# Minibinder edits against an archaeal nucleoside triphosphate pyrophosphatase

The surface considered here is an exposed helix of an archaeal nucleoside triphosphate pyrophosphatase, together with the neighboring loops and a short stretch of strand. The binder is a helical miniprotein of 74 residues. Every structure and outcome below comes from computational prediction rather than measurement.

Target sequence: MVGEIVRVLLASASERRFDWLNGRYESIELICKPLLSKEKNIENEVNVEQQSLDICFTKAESAALEWSLRDSEAINSPDLIIVSDTLVEAPGGEIALGKPKDKMEAASMLLRLSGKRHRVWSSTAILTRNNNQYQKLYSKWRYKIWTDYAVVEFDDLSEGNLISLVENNSWVGKAGGYDFAGEAGQYTKIIEGDVVTVLGFSKQAIDEFEAII

Starting binder: MSLLESILERVESGSSFSLESGGRRKYRALRDVAFEVVKNDPEAWEQLKREILETGDRDLFKAFRDLKELLEEQ

Backbone model:
Amino acid sequence: MVGEIVRVLLASASERRFDWLNGRYESIELICKPLLSKEKNIENEVNVEQQSLDICFTKAESAALEWSLRDSEAINSPDLIIVSDTLVEAPGGEIALGKPKDKMEAASMLLRLSGKRHRVWSSTAILTRNNNQYQKLYSKWRYKIWTDYAVVEFDDLSEGNLISLVENNSWVGKAGGYDFAGEAGQYTKIIEGDVVTVLGFSKQAIDEFEAII
Amino acid sequence: MSLLESILERVESGSSFSLESGGRRKYRALRDVAFEVVKNDPEAWEQLKREILETGDRDLFKAFRDLKELLEEQ
């Protein structure tokens, strides 16, 4: 029916999240705009699962604030907003591996992951104004949020492979120093969970999204 | 001087409040001053929204989250 297309805002700077959603659903019009608010550093007082959830909720709150401040009467106002956060948990657990600052830090993270299994946690929130079963957030925006994990195993990285990953900048902007969809992907495999979680979305959130579009 | 800067200066000159601590009293004072500036001036409100968004400052977003609702109640 005319007017049945759902306008979806992916409030993310992640090329991998955009690439995964883009063109996948004929029932949506995808808009990709990162949040204007700056990410805050999260203190490591809670486990990685909870850190992912808390960061994602902060992004959900920021999205609701930003889009309540924008002219919601504009023709391009979204029907749904998706925010997500993905953290790489070091082997042995308890510690989130952030984005490396430089090549030395990237090499250190890759060596820590090499030959071992680690968890990837993705939390995703869906925001809407049109569903009273969603929890109130701010103004007319309501939300649901989910957290999932996957287990990723790295091959033993040779010195040559490590140098290639670092020198080709495969680590830039990537939690844990790697991109599963990039050059590092050939050295990894998913042992548990869904690939969508490694690519940056909660699987449960995607299941809900597919049910409501 | 921007509209947001003008409002912030009025808050600082009118009280001993400091914005650095993030206390709710500071946010209410900021909201109340902003309301008086924009309550009958839709163009000023649109300008203020743009200025706030351009800061990327979540604390300012939170400080002004209730201003929209306050304007709608009048």

Each trial applies an edit to the parent sequence, meaning the best design up to that point. The first parent is the starting binder, which has no reliably predicted position on the target.

## L53→Y

Binder L53, in helix 3, has no contacts that can be assigned in the starting design. In models of the complex, the L53→Y variant binds less favorably than the parent sequence and is set aside. Its placement is also uncertain, so contacts cannot explain the decline.

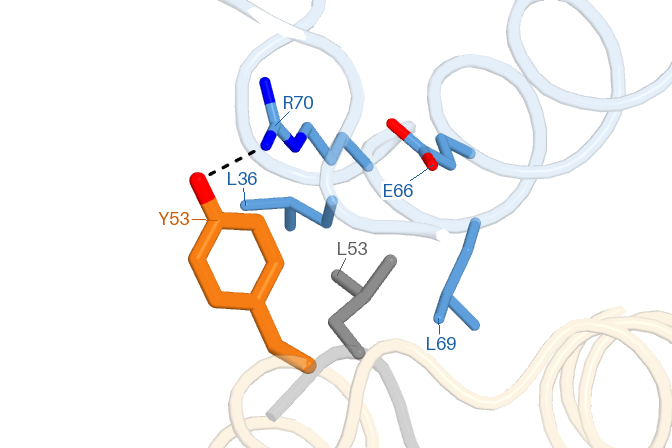
L53→Y near target L36, E66, L69 and R70, with the old side chain in gray, the new one in orange and target residues in blue. Only one of the repeated predictions is pictured each time, with dashes for its possible hydrogen bonds; the description keeps to bonds found in a majority of the models.

## R65→V

Binder R65, in helix 4, likewise has no assignable partners. With R65→V in place, the parent sequence is predicted to be far outperformed, and the variant becomes the new parent. The binder now takes a defined position, with V65 resting against target L65, S68 and L69. A compact nonpolar side chain probably suits this leucine-rich face better than a long, charged one.

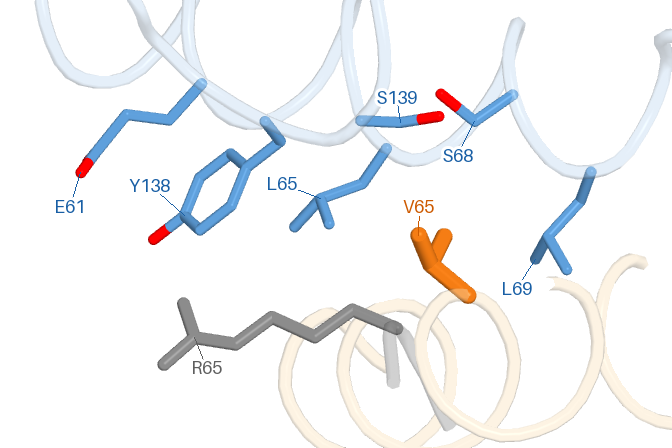
R65→V with target E61, L65, S68, L69, Y138 and S139.

## K62→L

Binder K62, in helix 4, lies against target L65 and Y138. With K62→L, the binder appears in the model to bind about as tightly, and the parent sequence stays. Leucine keeps both contacts, suggesting that the hydrocarbon portion of lysine matters here more than its charge. A backbone hydrogen bond between binder G56 and target K38 disappears at no evident cost.

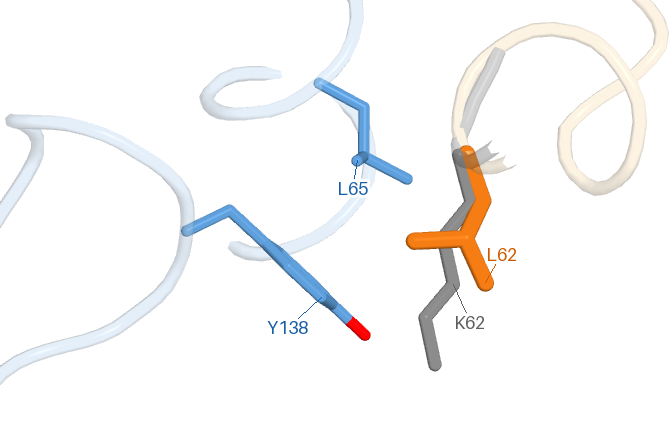
K62→L with target L65 and Y138.

## K68→A

Binder K68, in helix 4, touches target S68 and forms a salt bridge with target D71. Against the parent sequence, K68→A is predicted to leave binding essentially unchanged, and it is not adopted. Alanine makes no lasting target contact, and the G56 backbone bond is again absent. The salt bridge seems dispensable, perhaps because water competes for both charges.

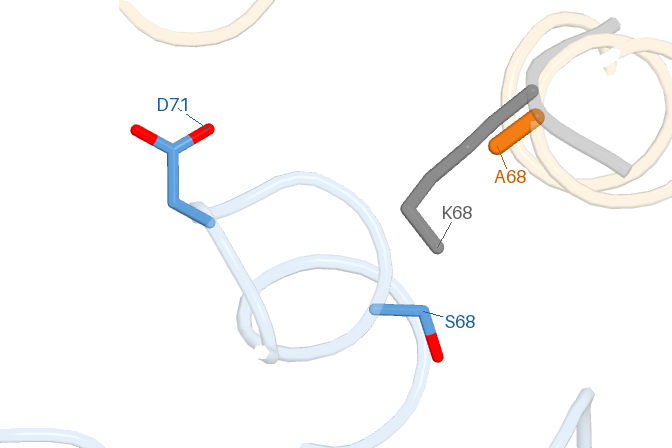
K68→A with target S68 and D71.

## S15→G

Binder S15 sits in a loop and has no persistent contact with the target. The computed verdict on S15→G is an equivalent binder, so serine remains. Glycine makes no steady contact either, and any added flexibility appears to matter little away from the interface.

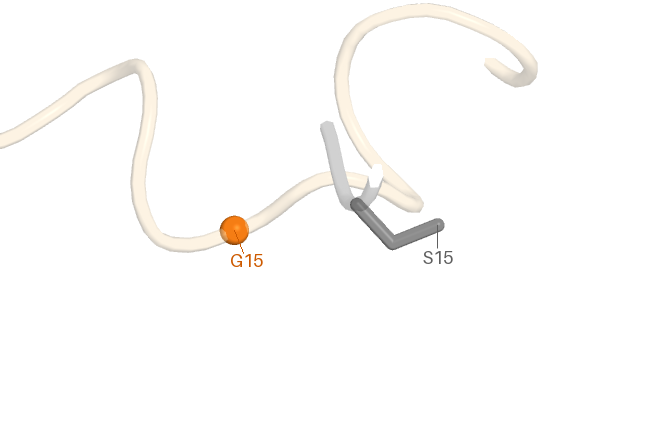
S15→G, with the old binder laid onto the new pose and no target residue near enough to draw.

## E69→D

Binder E69, in helix 4, only grazes target S139. In the modelled complex, the E69→D variant binds about as favorably as the parent sequence, which is retained. Aspartate keeps the same faint contact, while the G56 backbone bond drops out. Shortening a peripheral side chain without altering its charge probably changes little that the target encounters.

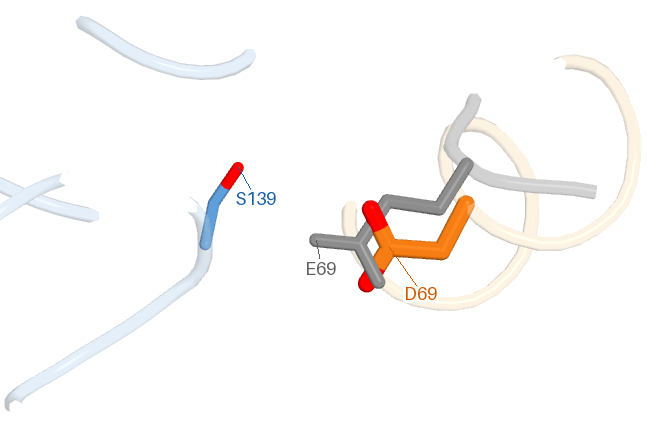
E69→D beside target S139.

## V65→W

Binder V65 nestles against target L65, S68 and L69. If V65→W is made, the parent sequence is expected to be the better binder by a wide margin, so the edit is rejected. The variant has no dependable placement on the target. Tryptophan is hydrophobic, but its large, rigid ring system may keep the two helices from approaching closely.

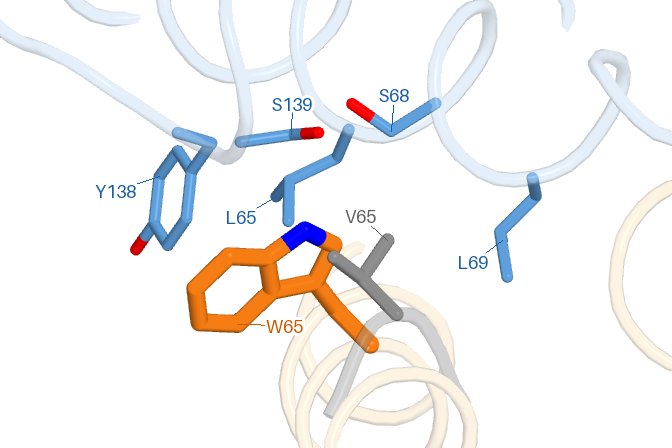
V65→W with target L65, S68, L69, Y138 and S139.

## K62→R

Binder K62 runs alongside target L65 and Y138. With K62→R, predicted binding is just about as tight, and lysine stays. Arginine preserves both contacts and adds a hydrogen bond to target Y138, without clear benefit. Lysine, leucine and arginine all supply an aliphatic stretch, which may be all this position needs.

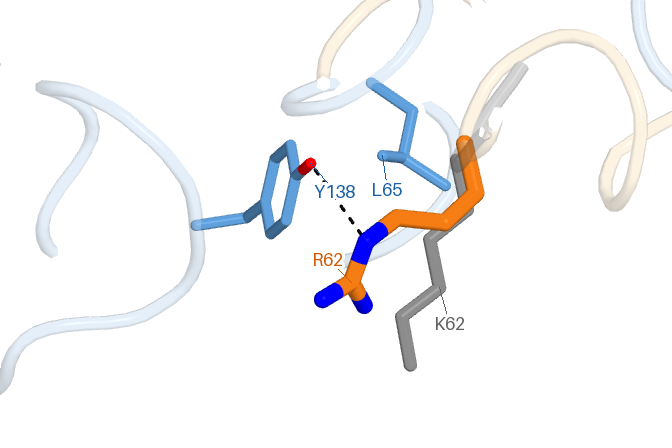
K62→R with target L65 and Y138.

## K49→Y

Binder K49, in helix 3, forms a salt bridge with target D71 and a hydrogen bond with target S72. Relative to the parent sequence, K49→Y is predicted to give a much poorer binder and is discarded. The model no longer settles on a binding position. Tyrosine removes the charge that complements this acidic loop and adds a stiff ring, and either change could be responsible.

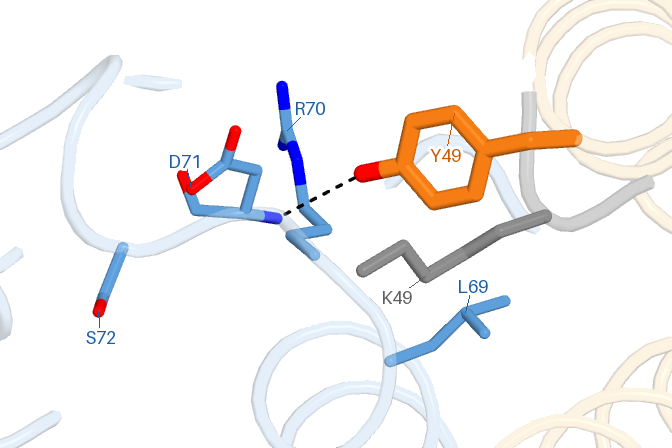
K49→Y with target L69, R70, D71 and S72.

## F61→V

Binder F61, in helix 4, spans target L36, L65, E66 and L69. For F61→V, the predicted verdict is an impaired binder, and phenylalanine is kept. Valine reaches only target L65, and binder L53 loses its contact with target L36. Binder W45 and K68 now touch target L69, evidently without compensating. The large ring probably fills space between the target's helix and loop that valine cannot.

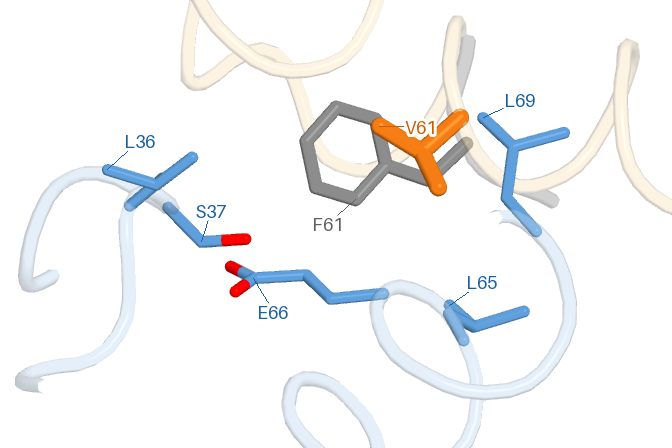
F61→V with target L36, S37, L65, E66 and L69.

## V65→H

Binder V65 meets target L65, S68 and L69. In the predicted complex, the V65→H variant binds about as favorably as the parent sequence and does not replace it. Histidine keeps target L65, trades the other contacts for target Y138, and hydrogen-bonds to the backbone of target S139. Since valine and histidine both fare much better than arginine and tryptophan, modest size seems more important here than a strictly nonpolar character.

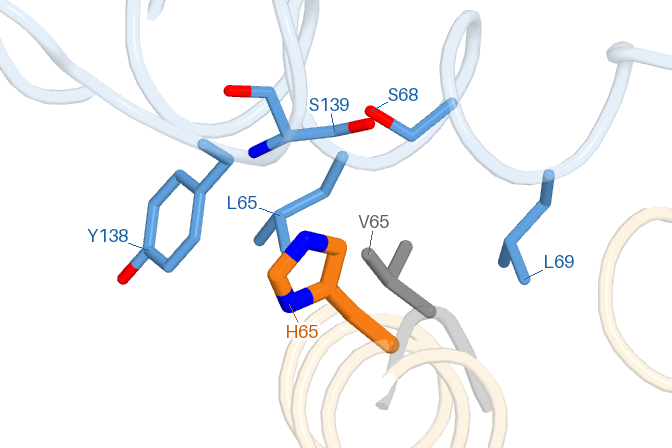
V65→H with target L65, S68, L69, Y138 and S139.

## I52→F

Binder I52, in helix 3, makes only glancing contact with target L69. Should I52→F go ahead, the parent sequence is predicted to be by far the better binder, so isoleucine stays. The variant cannot be placed reliably. So faint a contact does not explain the loss, though the ring might disturb the packing of the binder's own helices.

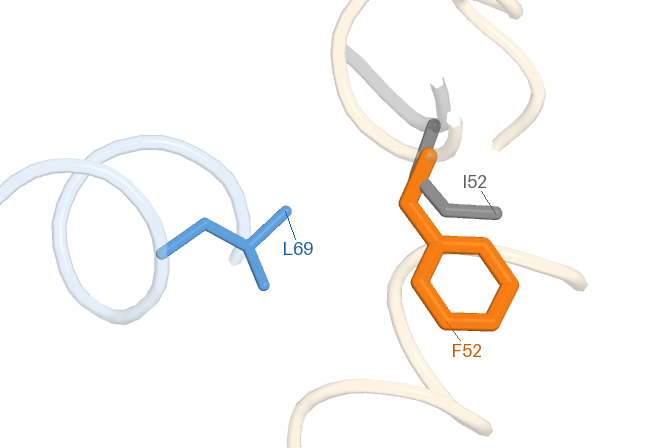
I52→F near target L69.

## F64→Y

Binder F64, in helix 4, brushes target L69. With F64→Y, the modelled binder appears to hold the target less tightly, and the edit is dropped. Tyrosine makes fuller contact with target L69, but binder F61 loses target L36. The added hydroxyl may shift the neighboring side chains, so that a local gain costs a more useful contact.

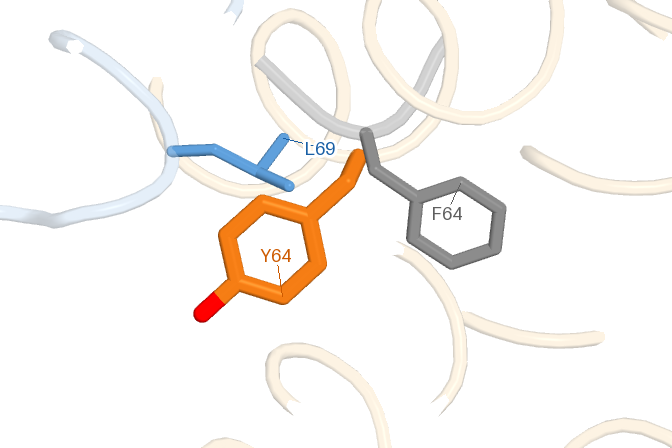
F64→Y near target L69.

## L53→R

In the current parent sequence, binder L53 lies against target L36, L69 and R70. Against that parent, L53→R is predicted to leave a far poorer binder and is not carried forward. No well-defined complex emerges. Arginine would bring a positive charge among leucines and close to target R70. Tyrosine also fared worse here in the starting design, suggesting that larger, more polar side chains fit badly.

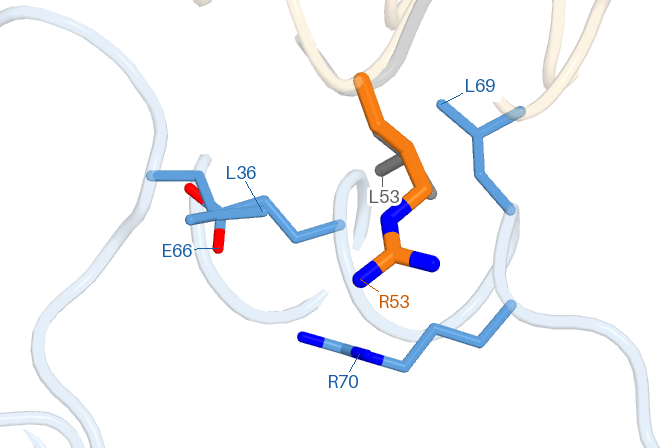
L53→R with target L36, E66, L69 and R70.

## I52→Y

Binder I52 sits at the fringe of target L69. The computed verdict for I52→Y is a severely impaired binder, and the parent sequence stands. As with phenylalanine, the binder's position becomes uncertain. The shared result points to aromatic bulk rather than the hydroxyl, although the contacts do not reveal the mechanism.

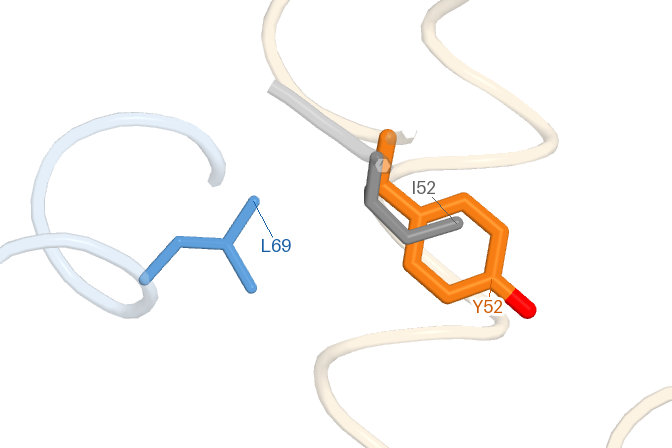
I52→Y near target L69.

## K68→V

Binder K68 contacts target S68 and pairs with target D71. In models with the target, the K68→V variant binds about as favorably as the parent sequence, which is kept. Valine touches target S68 and L69, while binder V65 loses those same partners and binder E69 moves against target S139. The packing seems merely redistributed, and the salt bridge again appears optional.

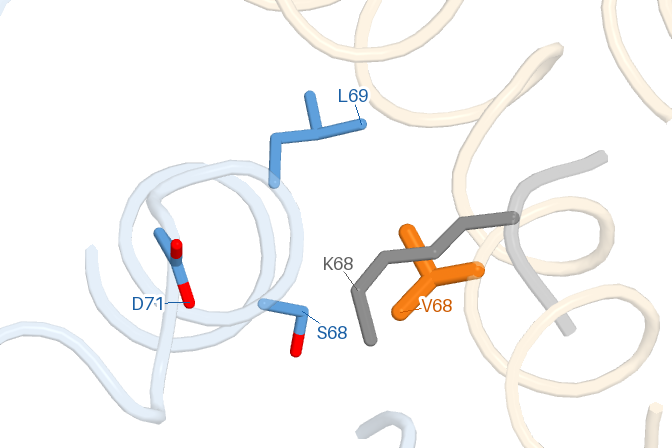
K68→V with target S68, L69 and D71.

## R58→F

Binder R58, in helix 4, forms a salt bridge with target E61 and hydrogen bonds with target S62 and the backbone of target T58. With R58→F made, the parent sequence is predicted to be outperformed, and the variant takes its place. Phenylalanine lies across target K40, E61, S62 and L65, and the G56 backbone bond is lost. Covering the leucine and the hydrocarbon portions of its polar neighbors probably yields more than the arginine's polar bonds, which must compete with water.

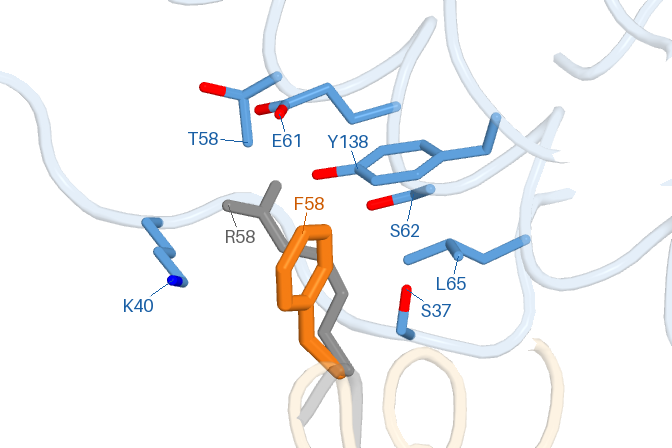
R58→F with target S37, K40, T58, E61, S62, L65 and Y138.

## What the target favors

The best design overall carries R58→F/R65→V. It is predicted to bind far better than the starting binder, and its interface is modelled with confidence.

Final binder: MSLLESILERVESGSSFSLESGGRRKYRALRDVAFEVVKNDPEAWEQLKREILETGDFDLFKAFVDLKELLEEQ

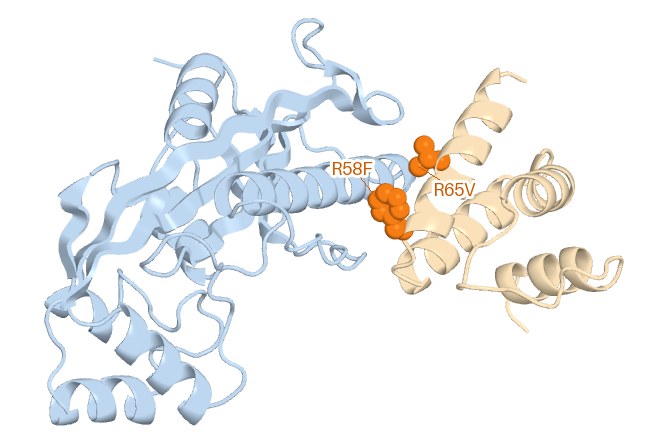
The final complex, with the target in pale blue, the binder in pale orange and the side chains that differ from the start as orange spheres.

The predictions favor nonpolar coverage of target L36, L65 and L69 by binder helices 3 and 4. On the binder, they favor phenylalanine at 58 and 61, leucine at 53, and a side chain of modest size at 65, where valine and histidine perform alike. Lysine is preferred to tyrosine at binder position 49, where in the final model it touches target L69 and pairs with target D71.

Binder positions 62 and 68 tolerate both charged and nonpolar residues, and the edits tried at 15 and 69 make little difference. Binder E46 and E72 lie near the like charge of target D71, but neither is tested.

The predictions disfavor aromatic rings at binder position 52, tyrosine or arginine at 53, arginine or tryptophan at 65, valine at 61 and tyrosine at 64. Overall, they favor side chains sized to fit the leucine patch over additional polar bonds around its edge.